Designing a nanobody against N-acetylmuramoyl-L-alanine amidase

The target is N-acetylmuramoyl-L-alanine amidase from Hyphomicrobiales.

Target sequence: MSTRASSRCSRIRPSLNIAPTRRSAKLSSRSSPAPTSRTRTIRPINELIWHCTATPEGREISVKEIDAWHRARGWSGIGYHKVVHLDGTVSDGRPEAQIGAHVAGRNSGTIGYVYVGGLAKDAKTPKDTRTEAQKATMMALTRAAIAKYGLKRVSGHNQYASKACPSFDVRKDPLGRLV

Starting nanobody, numbered sequentially: QVQLQESGGGLVQAGGSLRLSCAASERLSKNMVMGWFRQGPGKEREFAAAILWSGGFTYYADSVKGRFTISRDNDKNTVYLQMNSLKPDDTAVYYCAAGKIFYFYQILTSDGYKYWGQGTQVTVSS

Modelled complex:
Amino acid sequence: MSTRASSRCSRIRPSLNIAPTRRSAKLSSRSSPAPTSRTRTIRPINELIWHCTATPEGREISVKEIDAWHRARGWSGIGYHKVVHLDGTVSDGRPEAQIGAHVAGRNSGTIGYVYVGGLAKDAKTPKDTRTEAQKATMMALTRAAIAKYGLKRVSGHNQYASKACPSFDVRKDPLGRLV
Amino acid sequence: QVQLQESGGGLVQAGGSLRLSCAASERLSKNMVMGWFRQGPGKEREFAAAILWSGGFTYYADSVKGRFTISRDNDKNTVYLQMNSLKPDDTAVYYCAAGKIFYFYQILTSDGYKYWGQGTQVTVSS
């Protein structure tokens, strides 16, 4: 698992592909079938793991671009559940009811949130690039997730892999003291 | 094995435009990136532009942003580099490259690319 690669935040390998829905194949009168189909599954979520996109400081990246990168690796789509953009706005990724693809061996009981950034402008050197808006949003999202799921743990990818992602130590950050 | 064939290089006056093409010998998979590197006189080969085959997202070196545009034609397995507002500093041999990229930083370095074209000369006169 450990690589000398660089301590760069890296994209995680995809989790297993999903099964098709059982009878939701109807033409939708709305753009998508409601996830309230009879196959809805409630999964336990006990931990939030923070990530960075491993992209240069100041460079925005959309959910569509992250999704494209993850699909290009052979994954079913974006593996993160929420994305915190440079201006602090939030985009949804994979629905939180679905198991993500963000930390090998730890996807099933967790949610993965990512902030845009994590490298210096040289696109190589790990750096805590969080804007003040991102810091505020990350705190708010973490508090909301703790309340929603009763989380036992808030952590960073680098606690489970030999890499720099999320380019700061969650344990020493206010985020890690919320639980 | 993917073979890459560049075309479109030549001599152009400063302020002018050129369009480079690079055709791949076989269909590119969705996890491929194709891009352009350039090597000016006495310089190291440097990244210029790239396109992720899946989704069509593009990446540019700061030195060419706003002047160069990379695009692709999936049916022809071809990428293009439209070079506008050319400057003498753009004079270089331009190499088409392709590779499978797992991390963002690999787009920017030649080590991330397995397949290379022969290069085409672009010369910008003042």

All structures and outcomes here come from computation, and none has been measured.

Round 1. The substitution Y59W replaces a CDR2 tyrosine that lies against the target's Arg59, Glu65 and Trp69 and hydrogen-bonds to the last two. The mutant looks like a large step backward in predicted binding. No reliable pose emerges, probably because tryptophan is bulkier and lacks the hydroxyl suited to those bonds. The starting design remains the reference, the best design so far.

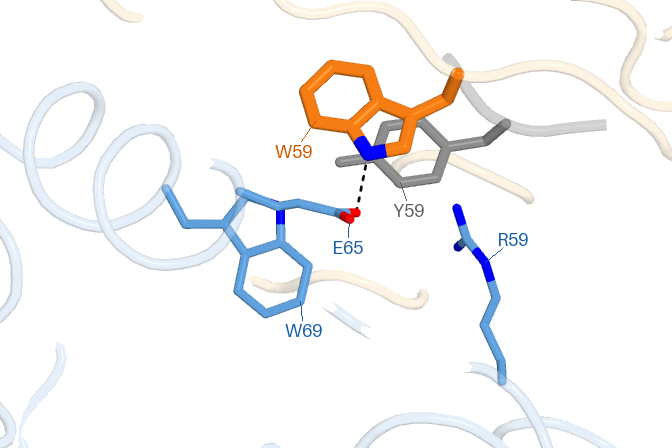
Y59W is shown with target Arg59, Glu65 and Trp69, with the old side chain gray, the new one orange and target residues blue. Each close-up shows one of several predicted models, with close polar atoms joined by dashes; the text follows the consensus of the predictions, so the two can differ.

Round 2. S54I and F102Y come together. Binder Ser54 only grazes target Ala68 and Ala72, while Phe102 in CDR3 rests on target Arg73 and forms a backbone hydrogen bond with it. Versus the reference, the pair is predicted to bind better, and both are carried forward. The pose shifts, Ile54 meets target Arg71 and Ala72, and Tyr102 keeps the phenylalanine's contacts. Added nonpolar contact at 54 is a plausible cause, though neither substitution is tested alone.

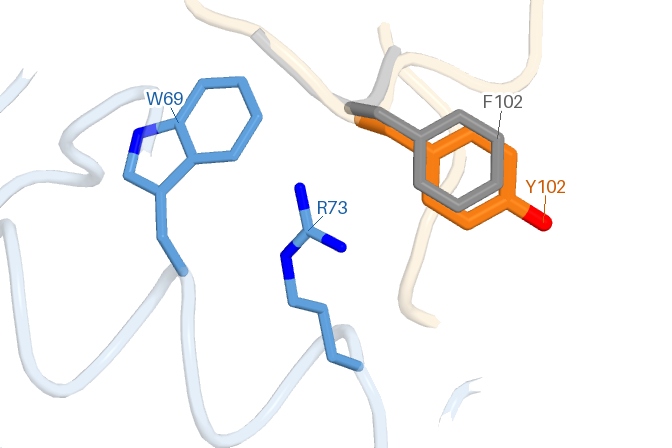
F102Y is shown with target Trp69 and Arg73, the old binder overlaid on the new pose.

Round 3. N31R changes a CDR1 asparagine that touches target Ala72. When it is introduced, predicted binding improves, giving a new reference. In an adjusted pose, Arg31 contacts both Ala72 and Gly74 of the target. Its length probably lets it reach past the helix end to the following loop.

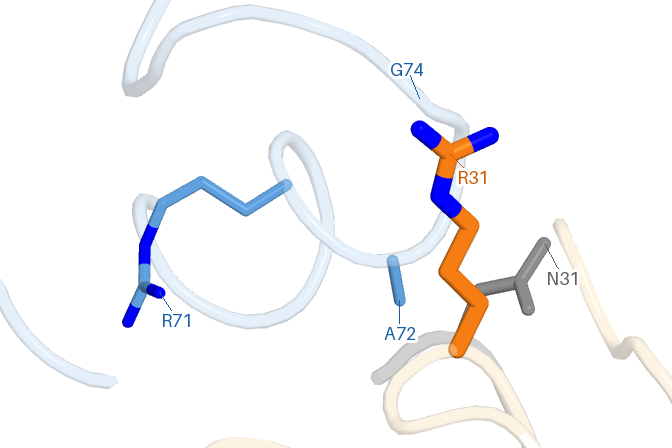
N31R is shown with target Arg71, Ala72 and Gly74, the old binder overlaid on the new pose.

Round 4. R31F removes that arginine from target Ala72 and Gly74, and Y103R replaces a CDR3 tyrosine lying against target Arg11. With both introduced, computed affinity falls sharply, so the reference stands. Phe31 finds no lasting contact, and Arg103 sits near the target's positively charged Arg73 and Lys163. The altered pose adds some contacts elsewhere but brings binder Lys65 near target Arg59. Lost contact and charge repulsion may both contribute.

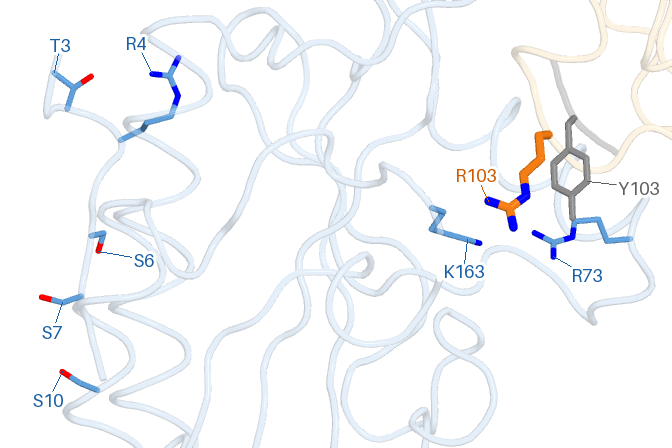
Y103R is shown with target residues including Arg73 and Lys163.

Round 5. Y59S shrinks the tyrosine that touches target Arg59 and hydrogen-bonds to Glu65 and Trp69. This variant is expected to bind far more weakly than the reference and is dropped. Its pose cannot be placed reliably. Serine has a hydroxyl but little reach, and tryptophan has a ring without the hydroxyl, so this site seems to need both features.

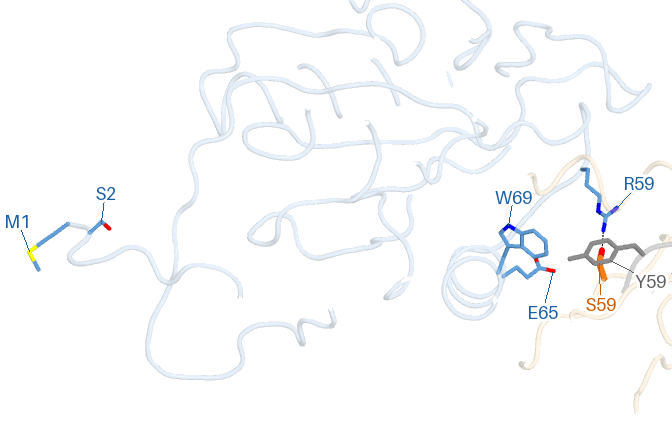
Y59S is shown with target residues including Arg59, Glu65 and Trp69.

Round 6. Y102A and Y103V remove the rings resting on target Arg73 and Arg11, respectively. In the model the mutant looks like a wash, and the reference is unchanged. The pose moves and Val103 has no steady partner, but Ala102 retains the backbone hydrogen bond to Arg73. Such a bond needs no particular side chain, which may explain the tolerance.

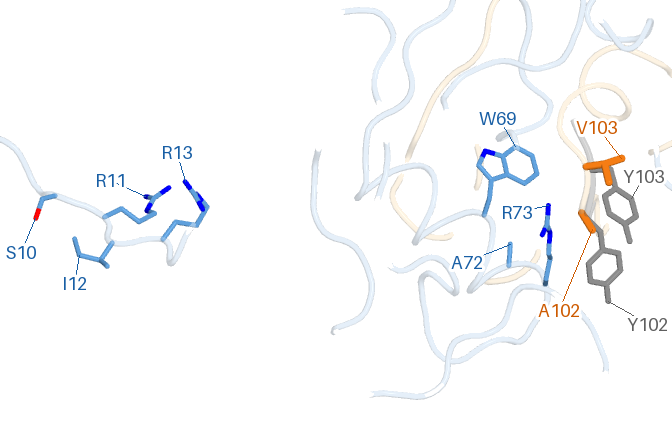
Y102A and Y103V are shown with target residues including Arg11 and Arg73.

Round 7. L52V shortens a CDR2 leucine touching target Ala68 and Trp69, and L108E replaces a CDR3 leucine that just brushes target Ala123. Versus the reference, the pair is predicted to bind worse and is set aside. In the shifted pose, Val52 reaches only Trp69 and Glu108 has no stable contact. Valine may be too short to span the helix face, although the glutamate could share the blame.

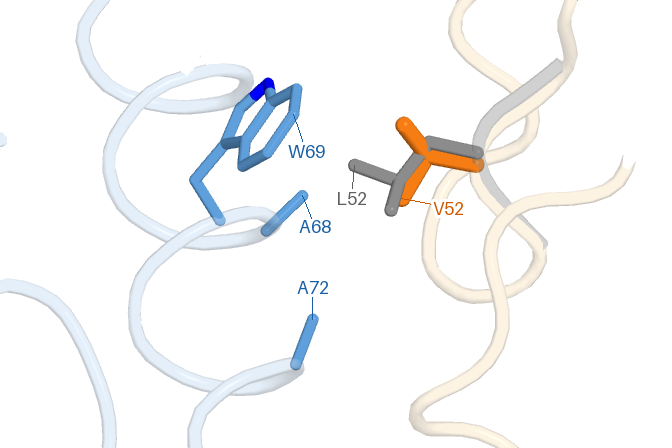
L52V is shown with target Ala68, Trp69 and Ala72.

Round 8. I54H replaces the isoleucine now seated against target Ala68, Arg71 and Ala72. When it is introduced, modelled binding declines, so Ile54 stays. His54 keeps Ala68 and Arg71 but misses Ala72, and as the pose moves, binder Arg31 leaves target Gly74. A flat, polar ring probably fits the alanine methyl groups less well than a branched hydrocarbon does.

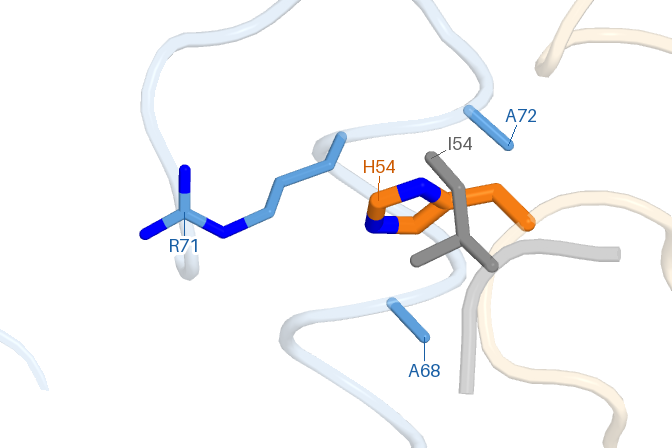
I54H is shown with target Ala68, Arg71 and Ala72.

Round 9. I54F changes the same contact with target Ala68, Arg71 and Ala72, while F57R replaces a CDR2 ring lying on target Lys64, Glu65 and Ala68. With these introduced, predicted affinity falls steeply, and neither is kept. The binder adopts a different pose, with Phe54 unengaged and Arg57 only skimming target Arg73. Changing both residues apparently dislodges CDR2 from the helix.

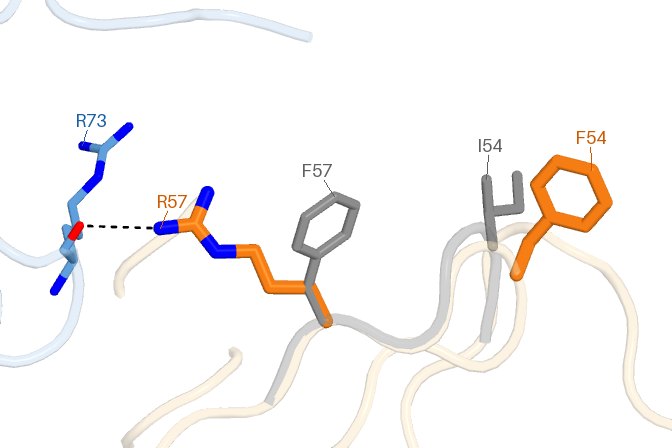
I54F and F57R are shown with target Arg73, the old binder overlaid on the new pose.

Round 10. F57L alters the ring on target Lys64, Glu65 and Ala68, and I107M alters a CDR3 contact with target Trp69. The variant is expected to bind more weakly than the reference, which stands. Met107 still meets Trp69, but Leu57 misses Lys64, and the shifted pose separates binder Ile54 from target Ala68. Leucine may cover too little of the helix, though methionine's effect cannot be separated.

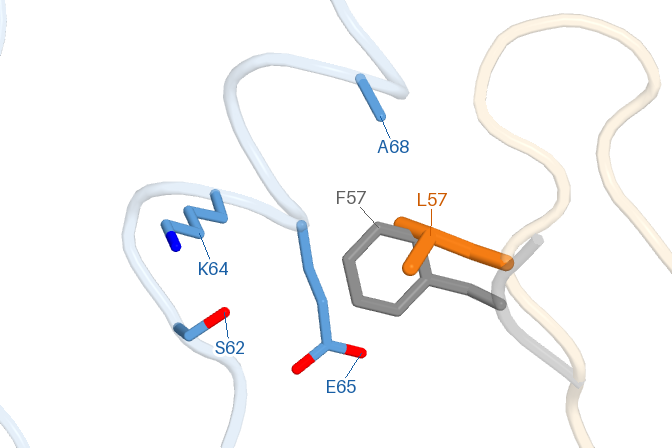
F57L is shown with target Ser62, Lys64, Glu65 and Ala68.

Round 11. I54T and F57L change two residues that together cover target Lys64, Glu65, Ala68, Arg71 and Ala72. The mutant looks like a major step backward in predicted binding and is discarded. The model finds no dependable pose. F57L also appears in the milder loss of round 10, which suggests that the smaller, more polar Thr54 adds to the damage.

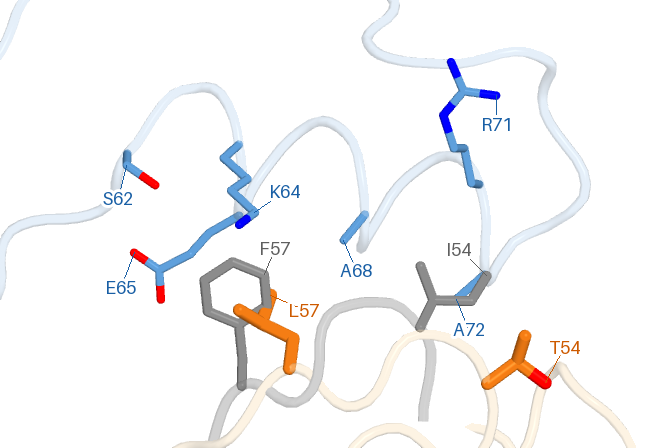
I54T and F57L are shown with target residues including Lys64, Glu65, Ala68, Arg71 and Ala72.

Round 12. L52Y enlarges the leucine on target Ala68 and Trp69, and I101P replaces a CDR3 isoleucine also touching Trp69. Versus the reference, the pair is predicted to bind much worse and is dropped. Tyr52 trades Ala68 for Ala72, and Pro101 makes no steady contact. Binder Tyr105 gains target Ala123 as the pose shifts, but Ile54 loses Ala68 and Ile107 loses Trp69. Extra bulk or proline's rigid backbone could each disturb this cluster.

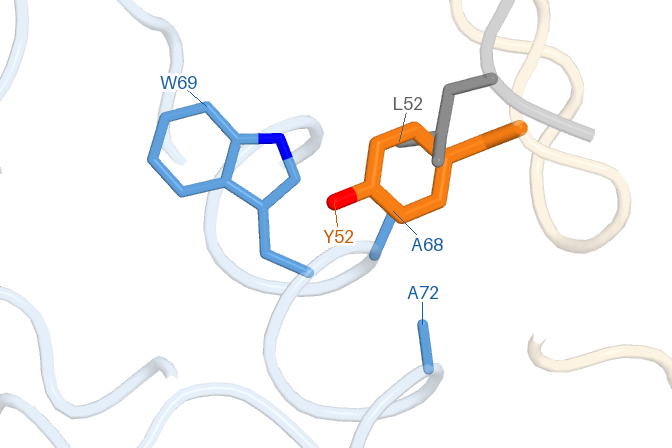
L52Y is shown with target Ala68, Trp69 and Ala72.

Round 13. L52I reshapes the contact with target Ala68 and Trp69, and F104Y adds a hydroxyl to a CDR3 ring touching target Pro56 and Ala123. When both are introduced, predicted binding declines, and the reference holds. Ile52 loses Ala68. Tyr104 leaves Ala123 but contacts target Thr55, Pro56, Arg59 and Trp69, hydrogen-bonding to Arg59. A new hydrogen bond thus guarantees nothing, and the lost Ala68 contact may outweigh it.

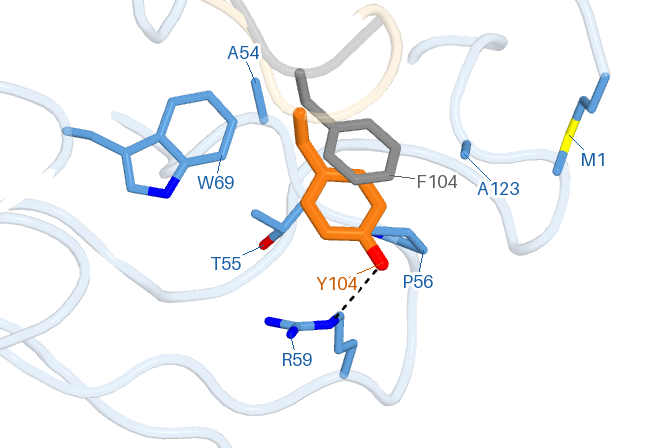
F104Y is shown with target residues including Thr55, Pro56, Arg59, Trp69 and Ala123.

Round 14. I101Y puts a ring in place of the isoleucine against target Trp69. With it introduced, computed affinity falls, so Ile101 stays. Tyr101 touches target Trp69 and Ala72, but the pose shifts, pulling binder Leu52 off Ala68 and Trp69, and binder Arg31 off Gly74. The larger residue seems to gain contact at its neighbours' expense.

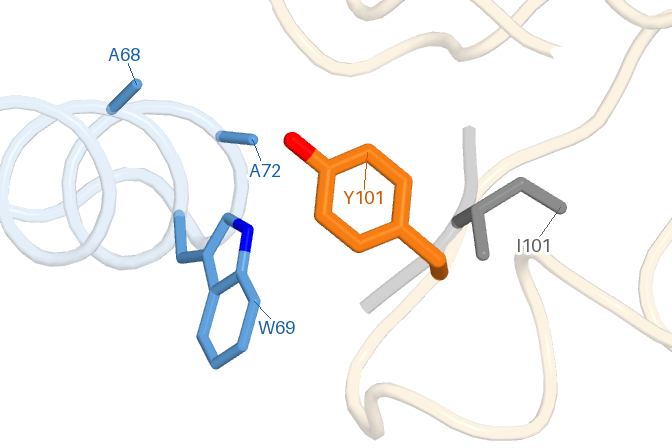
I101Y is shown with target Ala68, Trp69 and Ala72.

Round 15. F57N and Y59D replace the rings covering target Arg59, Lys64, Glu65, Ala68 and Trp69. The variant is expected to bind far more weakly than the reference and is not retained. No trustworthy pose results. Short polar side chains probably cannot cover this surface, and Asp59 could also repel target Glu65.

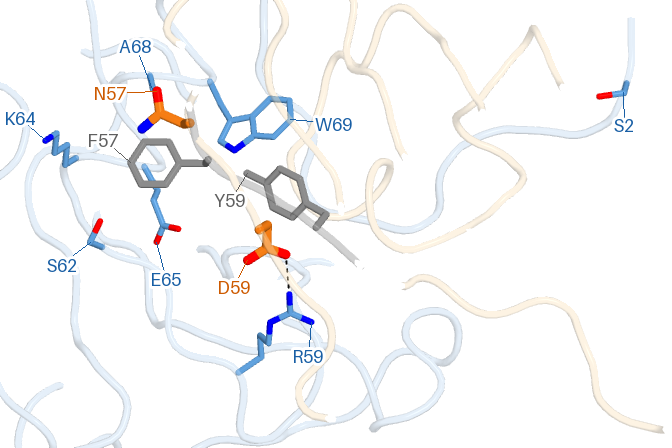
F57N and Y59D are shown with target residues including Arg59, Lys64, Glu65 and Trp69.

Round 16. Y103Q and Y105H replace CDR3 tyrosines touching target Arg11 and Arg8, respectively. The mutant looks like an improvement in predicted binding and becomes the reference. With the pose adjusted, Gln103 lightly brushes target Trp69 and Arg73, while His105 meets target Leu119. These sparse contacts do not explain the gain.

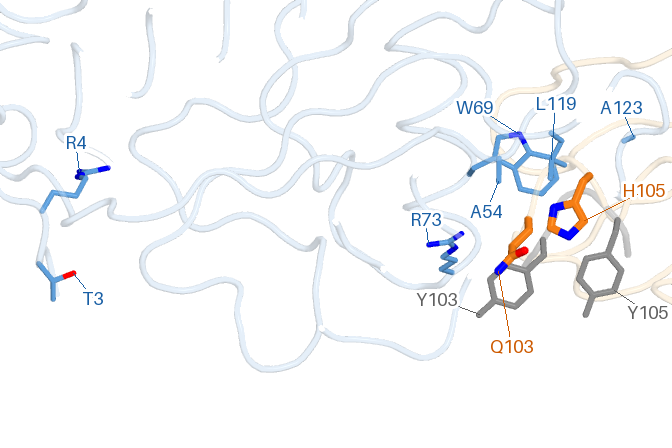
Y103Q and Y105H are shown with target residues including Trp69, Arg73 and Leu119.

Round 17. V33M lengthens a CDR1 valine that only grazes target Trp69, and Y102F restores the original ring against target Arg73. Versus the reference, the pair is predicted to bind better, and both are kept. The pose shifts, Met33 settles on Trp69, and binder Phe104 gains target Ala123. Phe102 preserves the Arg73 contacts, so methionine's reach is the likelier cause, though it is not isolated.

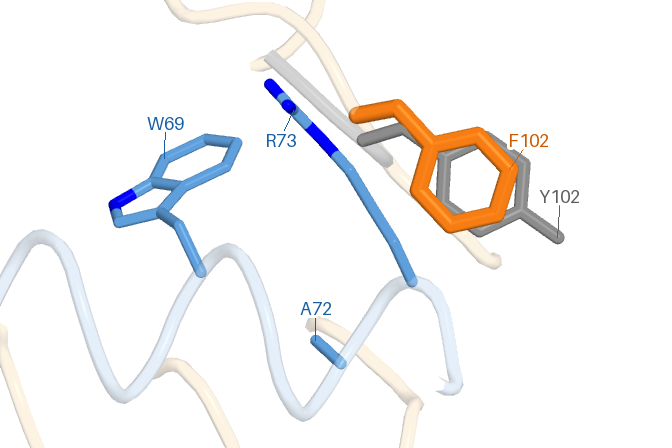
Y102F is shown with target Trp69, Ala72 and Arg73.

The best design carries N31R, V33M, S54I, Y103Q and Y105H. It has a confidently modelled interface and is predicted to bind far better than the starting nanobody.

Final sequence: QVQLQESGGGLVQAGGSLRLSCAASERLSKRMMMGWFRQGPGKEREFAAAILWIGGFTYYADSVKGRFTISRDNDKNTVYLQMNSLKPDDTAVYYCAAGKIFQFHQILTSDGYKYWGQGTQVTVSS

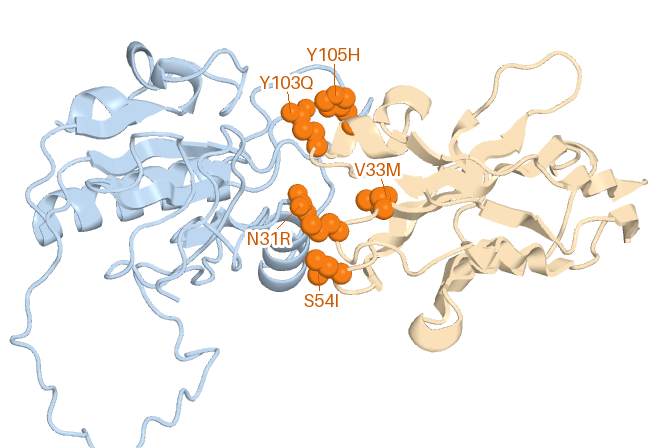
The final complex is shown with the target pale blue, the binder pale orange and side chains that differ from the start as orange spheres.

The predictions favor a binder that covers the target helix from Lys64 to Arg73, surrounding Trp69 with nonaromatic, hydrophobic side chains: Met33, Leu52, Ile101 and Ile107. Along that helix, the binder's Ile54 suits Ala68, Arg71 and Ala72, and its Phe57 suits Lys64, Glu65 and Ala68. Binder Tyr59 appears especially hard to replace, supplying both a ring and hydrogen bonds to target Glu65 and Trp69.

At the edges, the predictions favor the long Arg31, which in the final model hydrogen-bonds to the backbone of target Ala72 and Arg73, and Phe104, which lies against target Thr55, Pro56, Arg59 and Ala123. Position 102 seems to contribute mainly a backbone hydrogen bond and to tolerate different side chains, while glutamine at 103 and histidine at 105 are favored as a pair. The changes to avoid are replacing Tyr59 or adding bulk at 101 and, on the weaker evidence of paired substitutions, altering Leu52, giving up the ring at 57 or placing positive charge at 103 near target Arg73 and Lys163.